# Fitting a nanobody to a dynein light chain

A tyrosine juts from a helix of the dynein light chain from Opisthorchiidae, offering a broad aromatic ring among acidic side chains. Beside the helix runs a strand with backbone available for hydrogen bonding. This is the target surface for a 125-residue nanobody. All the structures and binding effects described here come from computation, not from experiment.

Target sequence: MSEETQQRAVVKSAVMSEEMLNEAIYISADVVKKHKKQKKIAEEVKKAMDKKYGPTWHCVVGKDYGSFVTFDAKNLLFFYLDDQAILLFKRG

Starting nanobody: QVQLVESGGGSVQAGGSLRLSCVASGDDLSRLAVGWFRQAPGKEREGVAALRPSRGLEYYADSVKGRFTVSLDNAKNTVYLQMNSLKPEDTALYYCAADSSPRLLVVGESQADYWGQGTQVTVSA

Residues are numbered sequentially along each chain, without an antibody numbering scheme.

The tyrosine is target Tyr26. At the start it meets Arg52, Arg55 and Leu57 from the binder's CDR2 loop, and Leu105 from its CDR3 loop. Binder Gly56, Glu58 and Tyr60 pair their backbones with the target strand at Gln7 and Ala9.

A script chooses the swaps, all in the binder. Each variant is built on the best design so far, called the reference, and compared with it.

## Leu51Gly/Arg52His/Leu105Val/Ser110Asn

Suppose Leu51Gly/Arg52His/Leu105Val/Ser110Asn were present. Would the nanobody become a poorer binder? Yes, a much poorer one, by prediction.

In the reference, Arg52 and Leu105 rest against target Tyr26, while Leu51 and Ser110 only graze the target. The variant cannot be placed reliably, so there are no new contacts to compare and no single swap to blame.

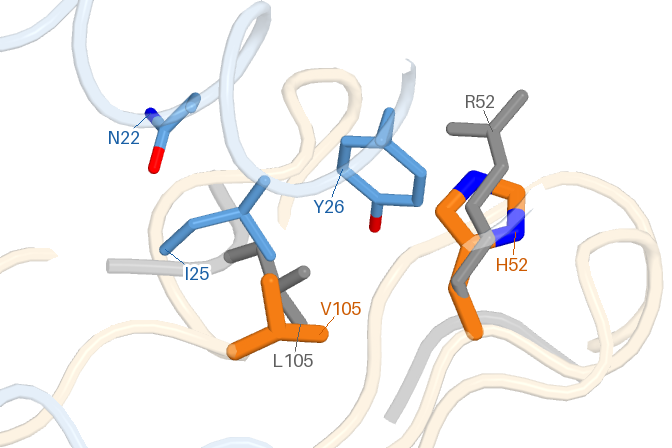
Leu105Val and Arg52His, with old side chains in gray, new ones in orange, and target Asn22, Ile25 and Tyr26 in blue. The close-ups each come from a single predicted structure, whose polar contacts are dashed; the text counts only contacts that most of the models share.

## Val106Leu

Is the Val106Leu variant a stronger or weaker binder than the reference? Stronger in the model, and it becomes the new reference.

Val106 brushes target Asn22, whereas the leucine has no lasting contact. Elsewhere, binder Arg103 gains a salt bridge to target Asp30. Binder Arg55 gains a hydrogen bond to target Gln7 and trades a backbone hydrogen bond with target Lys33 for packing, while binder Leu105 leaves target Tyr26. The benefit seems indirect, perhaps through loop shape.

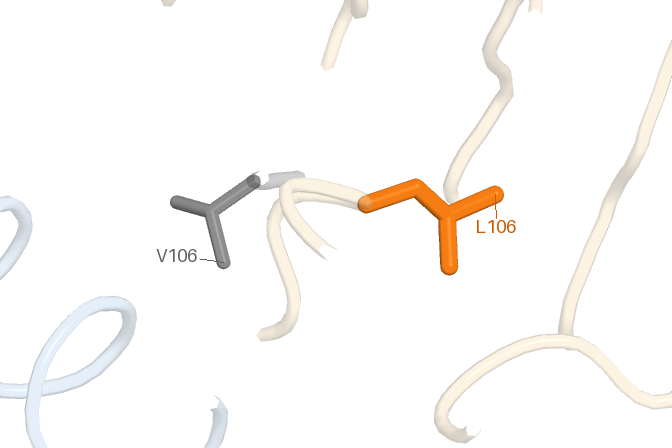
Val106Leu, with the old binder laid onto the new pose and no target residue close enough to draw.

## Leu51Val/Arg52Asn

Does Leu51Val/Arg52Asn sacrifice binding strength? Yes, predicted strength falls, so the reference stays.

Position 51 grazes target Gln6 either way. Asn52 forms a hydrogen bond to target Tyr26, which the arginine only skims, but binder Arg55 stops leaning on target Lys33. A new hydrogen bond does not guarantee a better interface.

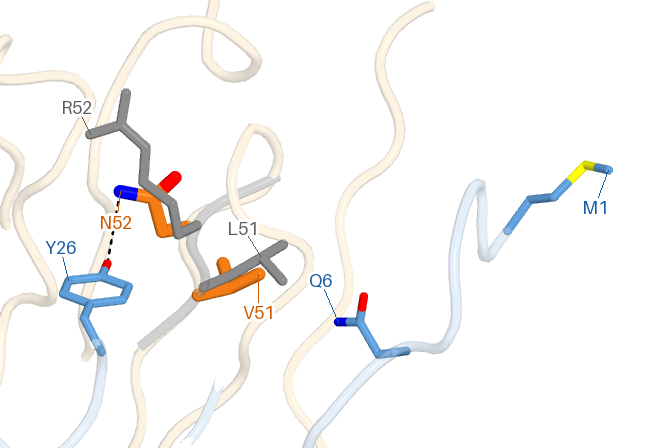
Arg52Asn and Leu51Val with target Met1, Gln6 and Tyr26.

## Leu105Ile

Suppose Leu105Ile were present. Would binding be poorer? Yes, it is predicted to be far poorer, and the variant is set aside.

Both residues touch target Ile25 and make a backbone hydrogen bond to target Asn22, and isoleucine also reaches target Tyr26. Binder Arg103 moves its backbone hydrogen bond from target Asn22 to Tyr26. Isoleucine branches closer to the backbone and may disturb this loop, though the contacts do not explain so large a loss.

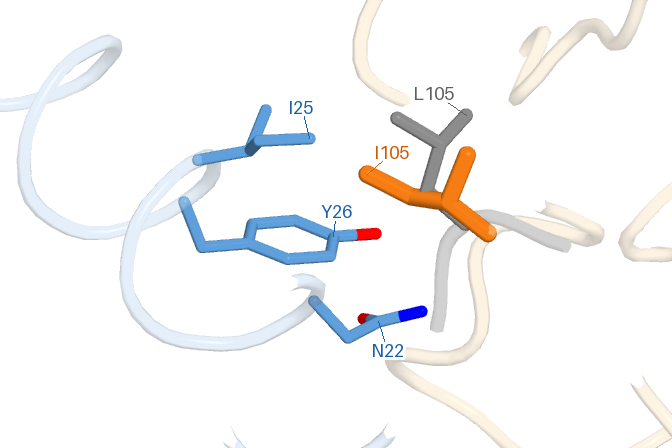
Leu105Ile with target Asn22, Ile25 and Tyr26.

## Val107Ile

Is the Val107Ile variant stronger or weaker than the reference? Neither: its computed binding is about on par, and valine stays.

Valine lies against target Leu21 and Asn22, while isoleucine keeps only Leu21. Preserving that hydrophobic contact may be enough.

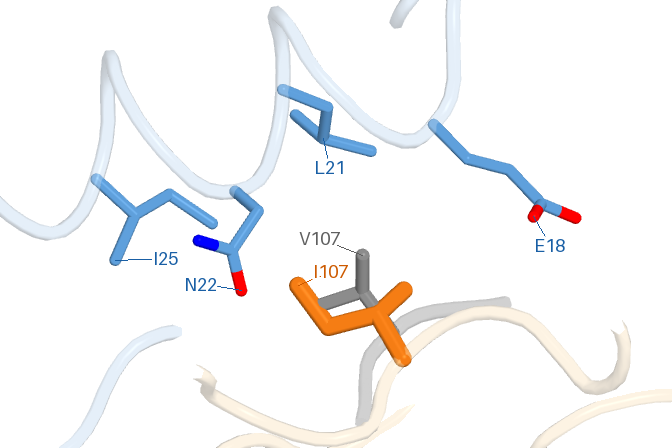
Val107Ile with target Glu18, Leu21, Asn22 and Ile25.

## Glu58Leu/Leu104Asp/Glu109Ala/Ser110Ile

Does Glu58Leu/Leu104Asp/Glu109Ala/Ser110Ile sacrifice binding strength? Yes, the predicted loss is large, and the swaps are dropped.

Leu58 keeps the strand pairing but loses glutamate's hydrogen bond to target Gln6 and its salt bridge and packing with target Arg8. Ile110 replaces serine's side-chain hydrogen bond to target Glu18 with packing, and Ala109 gains a backbone bond to the same residue. Asp104, like leucine, hardly meets the target, but brings negative charge near an acidic helix. The pose also shifts, costing binder Arg55 and Arg103 contacts, so the cause cannot be isolated.

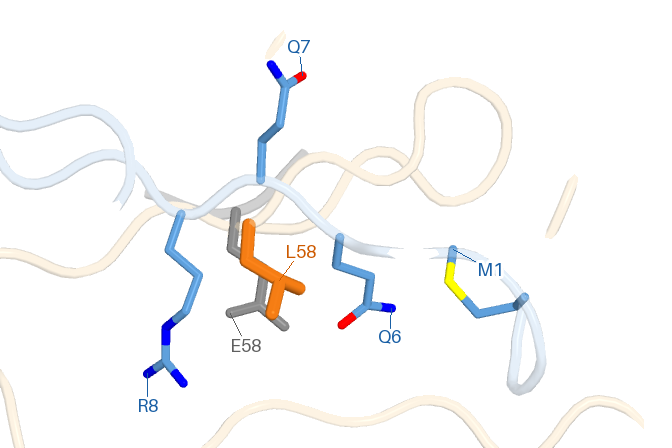
Glu58Leu with target Met1, Gln6, Gln7 and Arg8.

## Arg55Gly

Suppose Arg55Gly were present. Would the nanobody be a poorer binder? Yes, a far poorer one in the model, so arginine stays.

Arg55 lies against target Tyr26 and Lys33, hydrogen bonds to target Gln7 and the backbone of Ala29, and forms a salt bridge with target Asp30. Glycine merely skims target Glu4, Thr5 and Lys33. A new backbone hydrogen bond from binder Leu104 to target Tyr26 apparently cannot compensate.

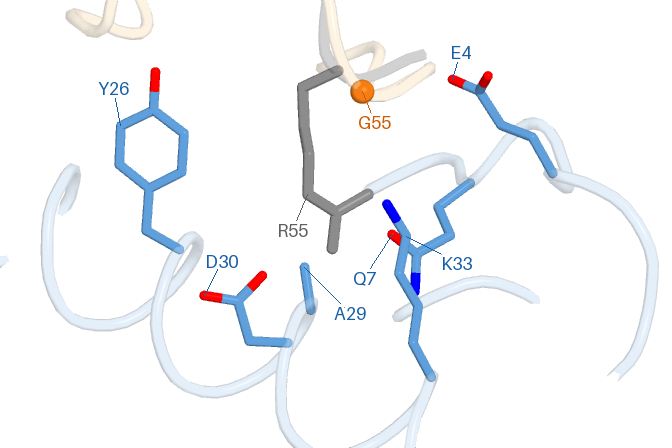
Arg55Gly with target Glu4, Gln7, Tyr26, Ala29, Asp30 and Lys33.

## Arg55Ser

Is the Arg55Ser variant stronger or weaker than the reference? It is predicted to be much weaker and is discarded.

No dependable pose emerges. Serine can form hydrogen bonds, but it is uncharged and probably too short to span target Gln7, Tyr26 and Asp30. Arginine's reach seems worth having its positive charge near target Lys33.

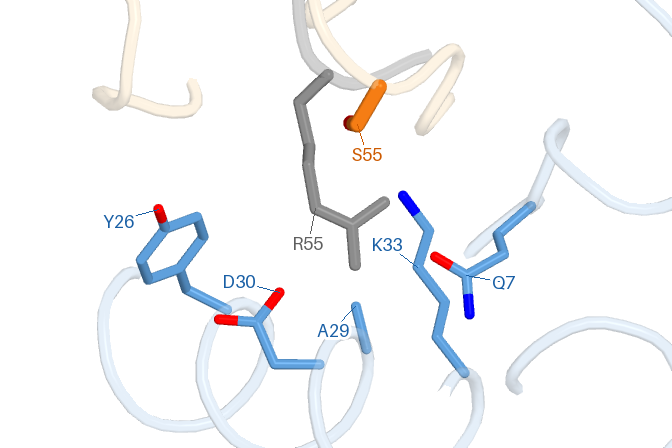
Arg55Ser with target Gln7, Tyr26, Ala29, Asp30 and Lys33.

## Leu57Glu

Does Leu57Glu sacrifice binding strength? Yes, computed strength drops sharply, and leucine stays.

Leu57 nestles against target Gln7 and Tyr26, between strand and helix. The variant has no trustworthy pose, plausibly because a carboxylate is costly to bury where a nonpolar side chain fits.

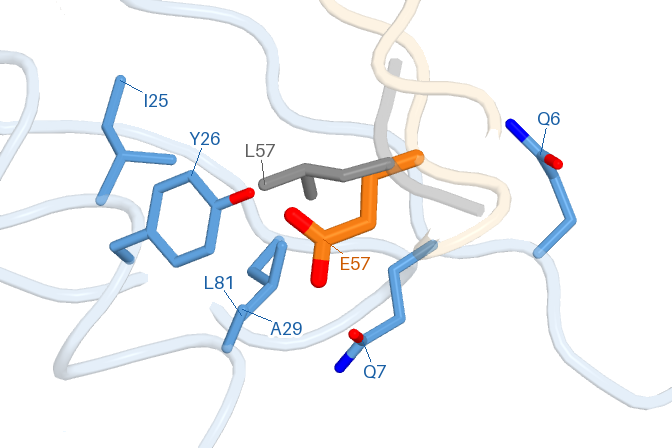
Leu57Glu laid onto the earlier pose, with target Gln6, Gln7, Ile25, Tyr26, Ala29 and Leu81.

## Leu105Thr

Suppose Leu105Thr were present. Would binding be poorer? Yes, poorer by prediction, and the reference holds.

Threonine touches target Asn22 but loses leucine's backbone hydrogen bond there and its contact with target Ile25. Binder Arg55 loses contacts with target Gln7 and Lys33, and binder Arg103 its salt bridge to target Glu23, although binder Asp62 now meets target Val10. Threonine branches early, as isoleucine does, which may unsettle the loop.

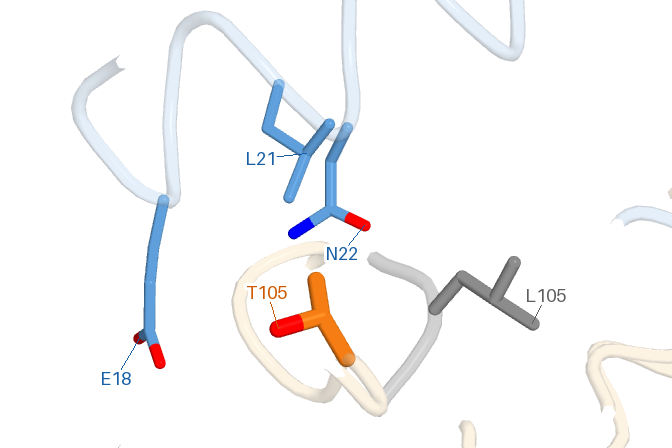
Leu105Thr, with the old binder laid onto the new pose, beside target Glu18, Leu21 and Asn22.

## Glu58Gln/Ser101Arg/Leu104His/Leu105Ile

Is the Glu58Gln/Ser101Arg/Leu104His/Leu105Ile variant stronger or weaker than the reference? Stronger, the model predicts, and all four swaps carry forward.

His104 settles against target Asn22, which leucine only brushes, and binder Arg55 gains packing with target Ala29. Gln58 keeps the strand pairing but gives up contacts with target Gln6 and Arg8. Ile105 keeps its backbone bond to target Asn22 and leaves Ile25. Position 101 has no stable partner before or after.

These contacts do not clearly explain the gain, though a more positive binder may suit the acidic helix. Leu105Ile, so costly alone, is accommodated in this company.

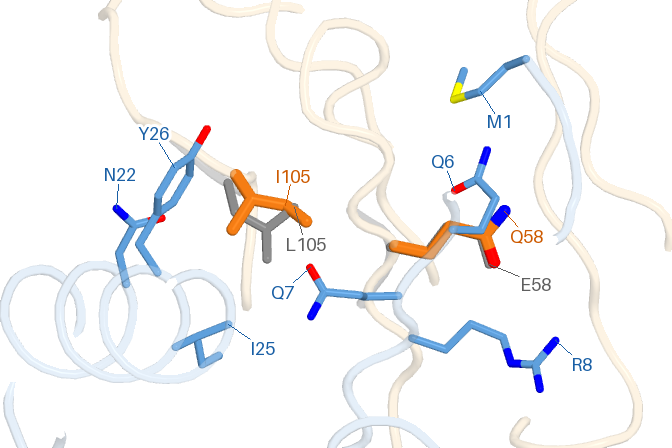
Glu58Gln and Leu105Ile with target Met1, Gln6, Gln7, Arg8, Asn22, Ile25 and Tyr26.

## Arg103Ser/His104Phe

Does Arg103Ser/His104Phe sacrifice binding strength? Yes, modelled strength declines, and neither swap is kept.

Ser103 still touches target Tyr26 but loses arginine's salt bridges to target Glu23 and Asp30. Phe104 meets target Asn22 as histidine does, while binder Arg55 loses its hold on target Gln7 and Ala29. The missing charge is a likely cause, but the swaps are not tested separately.

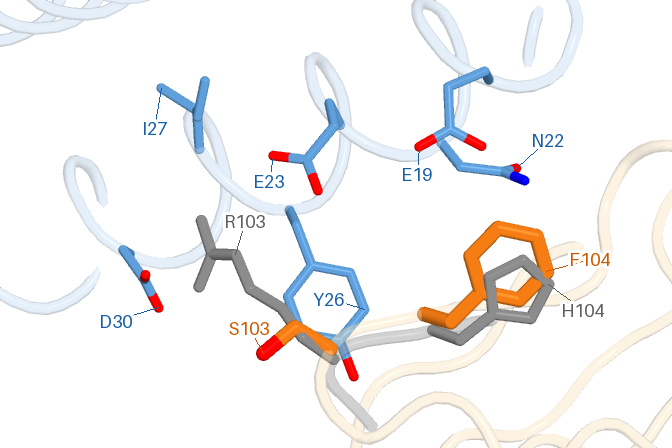
Arg103Ser and His104Phe with target Glu19, Asn22, Glu23, Tyr26, Ile27 and Asp30.

## Asp99Ser/Pro102Arg

Suppose Asp99Ser/Pro102Arg were present. Would the nanobody become a poorer binder? No, it is predicted to be a better one, and it becomes the reference.

Neither position holds a lasting target contact, before or after. Instead, target Glu19 gains a salt bridge from binder Arg101, plus a hydrogen bond and packing from binder His104. Binder Arg55 loses its packing with target Ala29. Replacing proline may let the loop rearrange, and the extra net positive charge may draw it toward the helix.

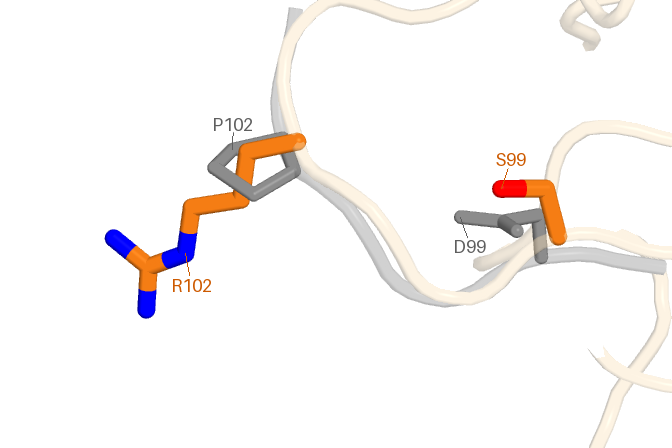
Asp99Ser and Pro102Arg, with no target residue close enough to draw.

## Arg52Tyr

Is the Arg52Tyr variant stronger or weaker than the reference? Far weaker by prediction, so arginine remains.

The new ring presses against target Tyr26, which arginine only grazes, but binder Arg101 and His104 lose their contacts with target Glu19. Its rigid bulk may displace CDR3, making the local gain a poor trade.

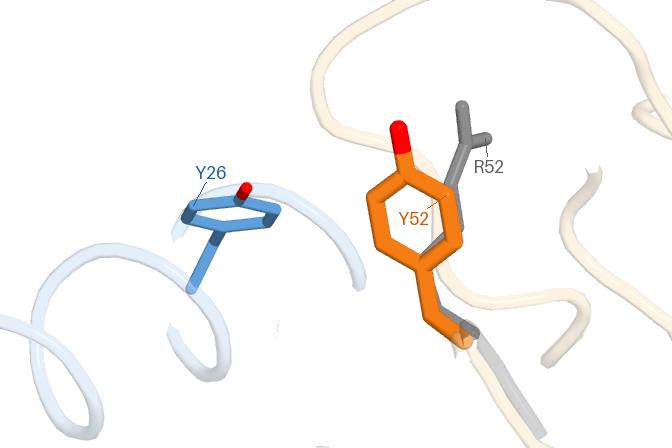
Arg52Tyr with target Tyr26.

## Arg55Met/Leu57Asn

Does Arg55Met/Leu57Asn sacrifice binding strength? Yes, a great deal in the model, and the pair is rejected.

The variant finds no convincing placement. Methionine cannot reproduce arginine's salt bridge to target Asp30, and asparagine puts a polar amide where leucine meets target Gln7 and Tyr26. Either or both could be responsible.

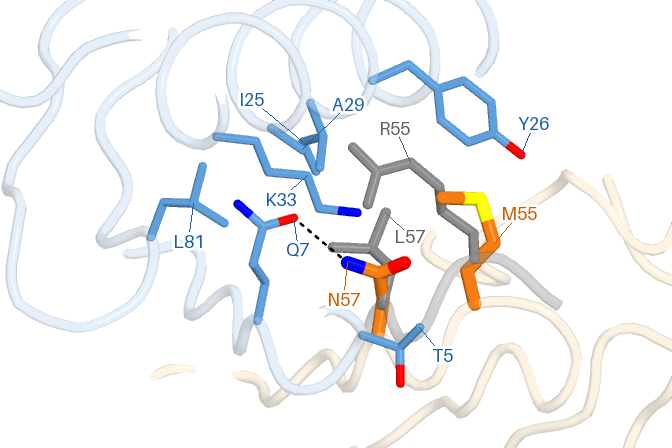
Arg55Met and Leu57Asn with target Thr5, Gln7, Ile25, Tyr26, Ala29, Lys33 and Leu81.

## Leu57Met/Ile105Arg

Suppose Leu57Met/Ile105Arg were present. Would binding be poorer? Yes, it is expected to be much poorer, and the reference stands.

Met57 keeps contact with target Gln7 but loses Tyr26. Arg105 gives up the backbone hydrogen bond to target Asn22 and lies against target Glu19, whose salt bridge with binder Arg101 disappears, perhaps because the arginines compete. Binder Arg55 also loses contacts with target Gln7 and Lys33. Both loops suffer, so neither swap can be singled out.

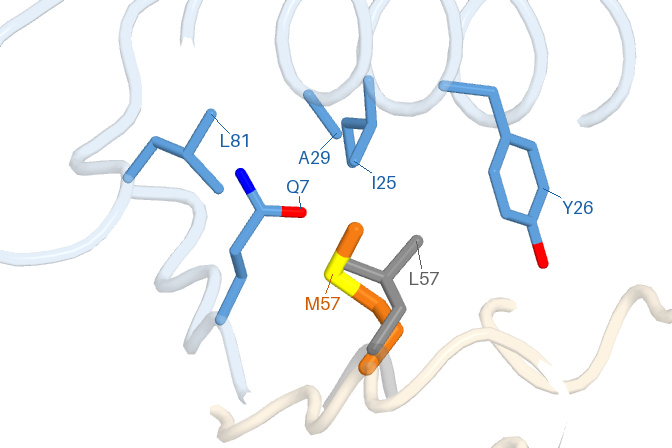
Leu57Met with target Gln7, Ile25, Tyr26, Ala29 and Leu81.

## Leu57Ala/Tyr59Phe/Glu109Gly/Ser110Gln

Is the Leu57Ala/Tyr59Phe/Glu109Gly/Ser110Gln variant stronger or weaker than the reference? Its computed binding is much weaker, and it is not kept.

In the reference, Leu57 meets target Gln7 and Tyr26, and Tyr59 meets target Val11. Ser110 hydrogen bonds to target Glu18, which Glu109 only skims. The variant's pose is too uncertain to read. Alanine may leave a gap at position 57, but the other swaps could contribute.

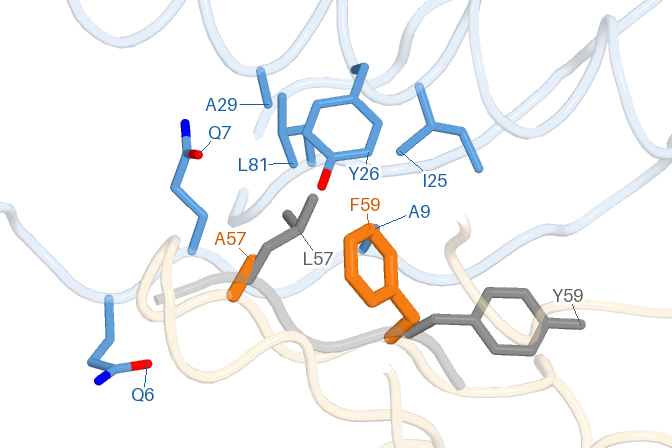
Leu57Ala and Tyr59Phe with target Gln6, Gln7, Ala9, Ile25, Tyr26, Ala29 and Leu81.

## The resulting design

The best design carries Glu58Gln/Asp99Ser/Ser101Arg/Pro102Arg/Leu104His/Leu105Ile/Val106Leu. It is predicted to bind far better than the starting nanobody, and its interface is modelled with confidence.

Final nanobody: QVQLVESGGGSVQAGGSLRLSCVASGDDLSRLAVGWFRQAPGKEREGVAALRPSRGLQYYADSVKGRFTVSLDNAKNTVYLQMNSLKPEDTALYYCAASSRRRHILVGESQADYWGQGTQVTVSA

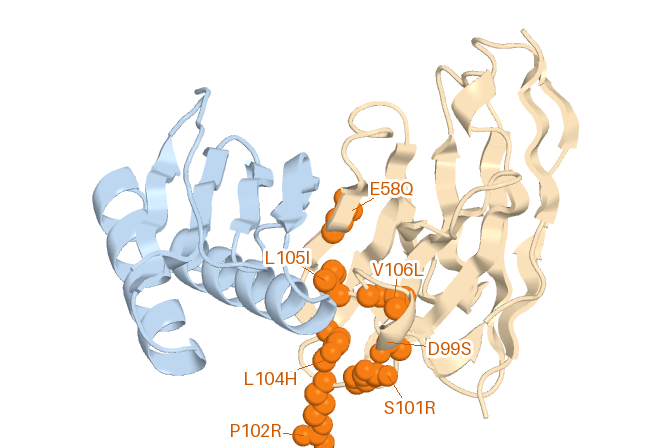
The final complex, with the target in pale blue, the binder in pale orange, and side chains that differ from the start as orange spheres.

## What this target wants from a binder

Around target Tyr26, the predictions favor a long, positive arginine at binder position 55, reaching target Asp30, and a nonpolar leucine at 57. Every variant that replaces either fares far worse.

Along the target strand, the favored design pairs the backbones of binder Gly56, Gln58 and Tyr60 with target Gln7, Ala9 and Val11. A salt bridge from position 58 appears dispensable.

Along the acidic helix, the predictions favor a positive CDR3 rich in hydrogen bond donors. Binder Arg103 pairs with target Glu23 and Asp30, binder Arg101 and His104 with target Glu19, and binder Ser110 with target Glu18. Valine or isoleucine at binder position 107 covers target Leu21. Binder Leu106 and the Ser99/Arg102 pair also help, apparently from outside the interface.

The predictions argue against shortening binder Arg55, putting charge at 57, or stripping positive charge from CDR3. They also discourage trading binder Arg52 for closer contact with target Tyr26. Position 105 does best with a nonpolar side chain, and whether isoleucine serves depends on the swaps around it, so each change there is best judged across the whole interface.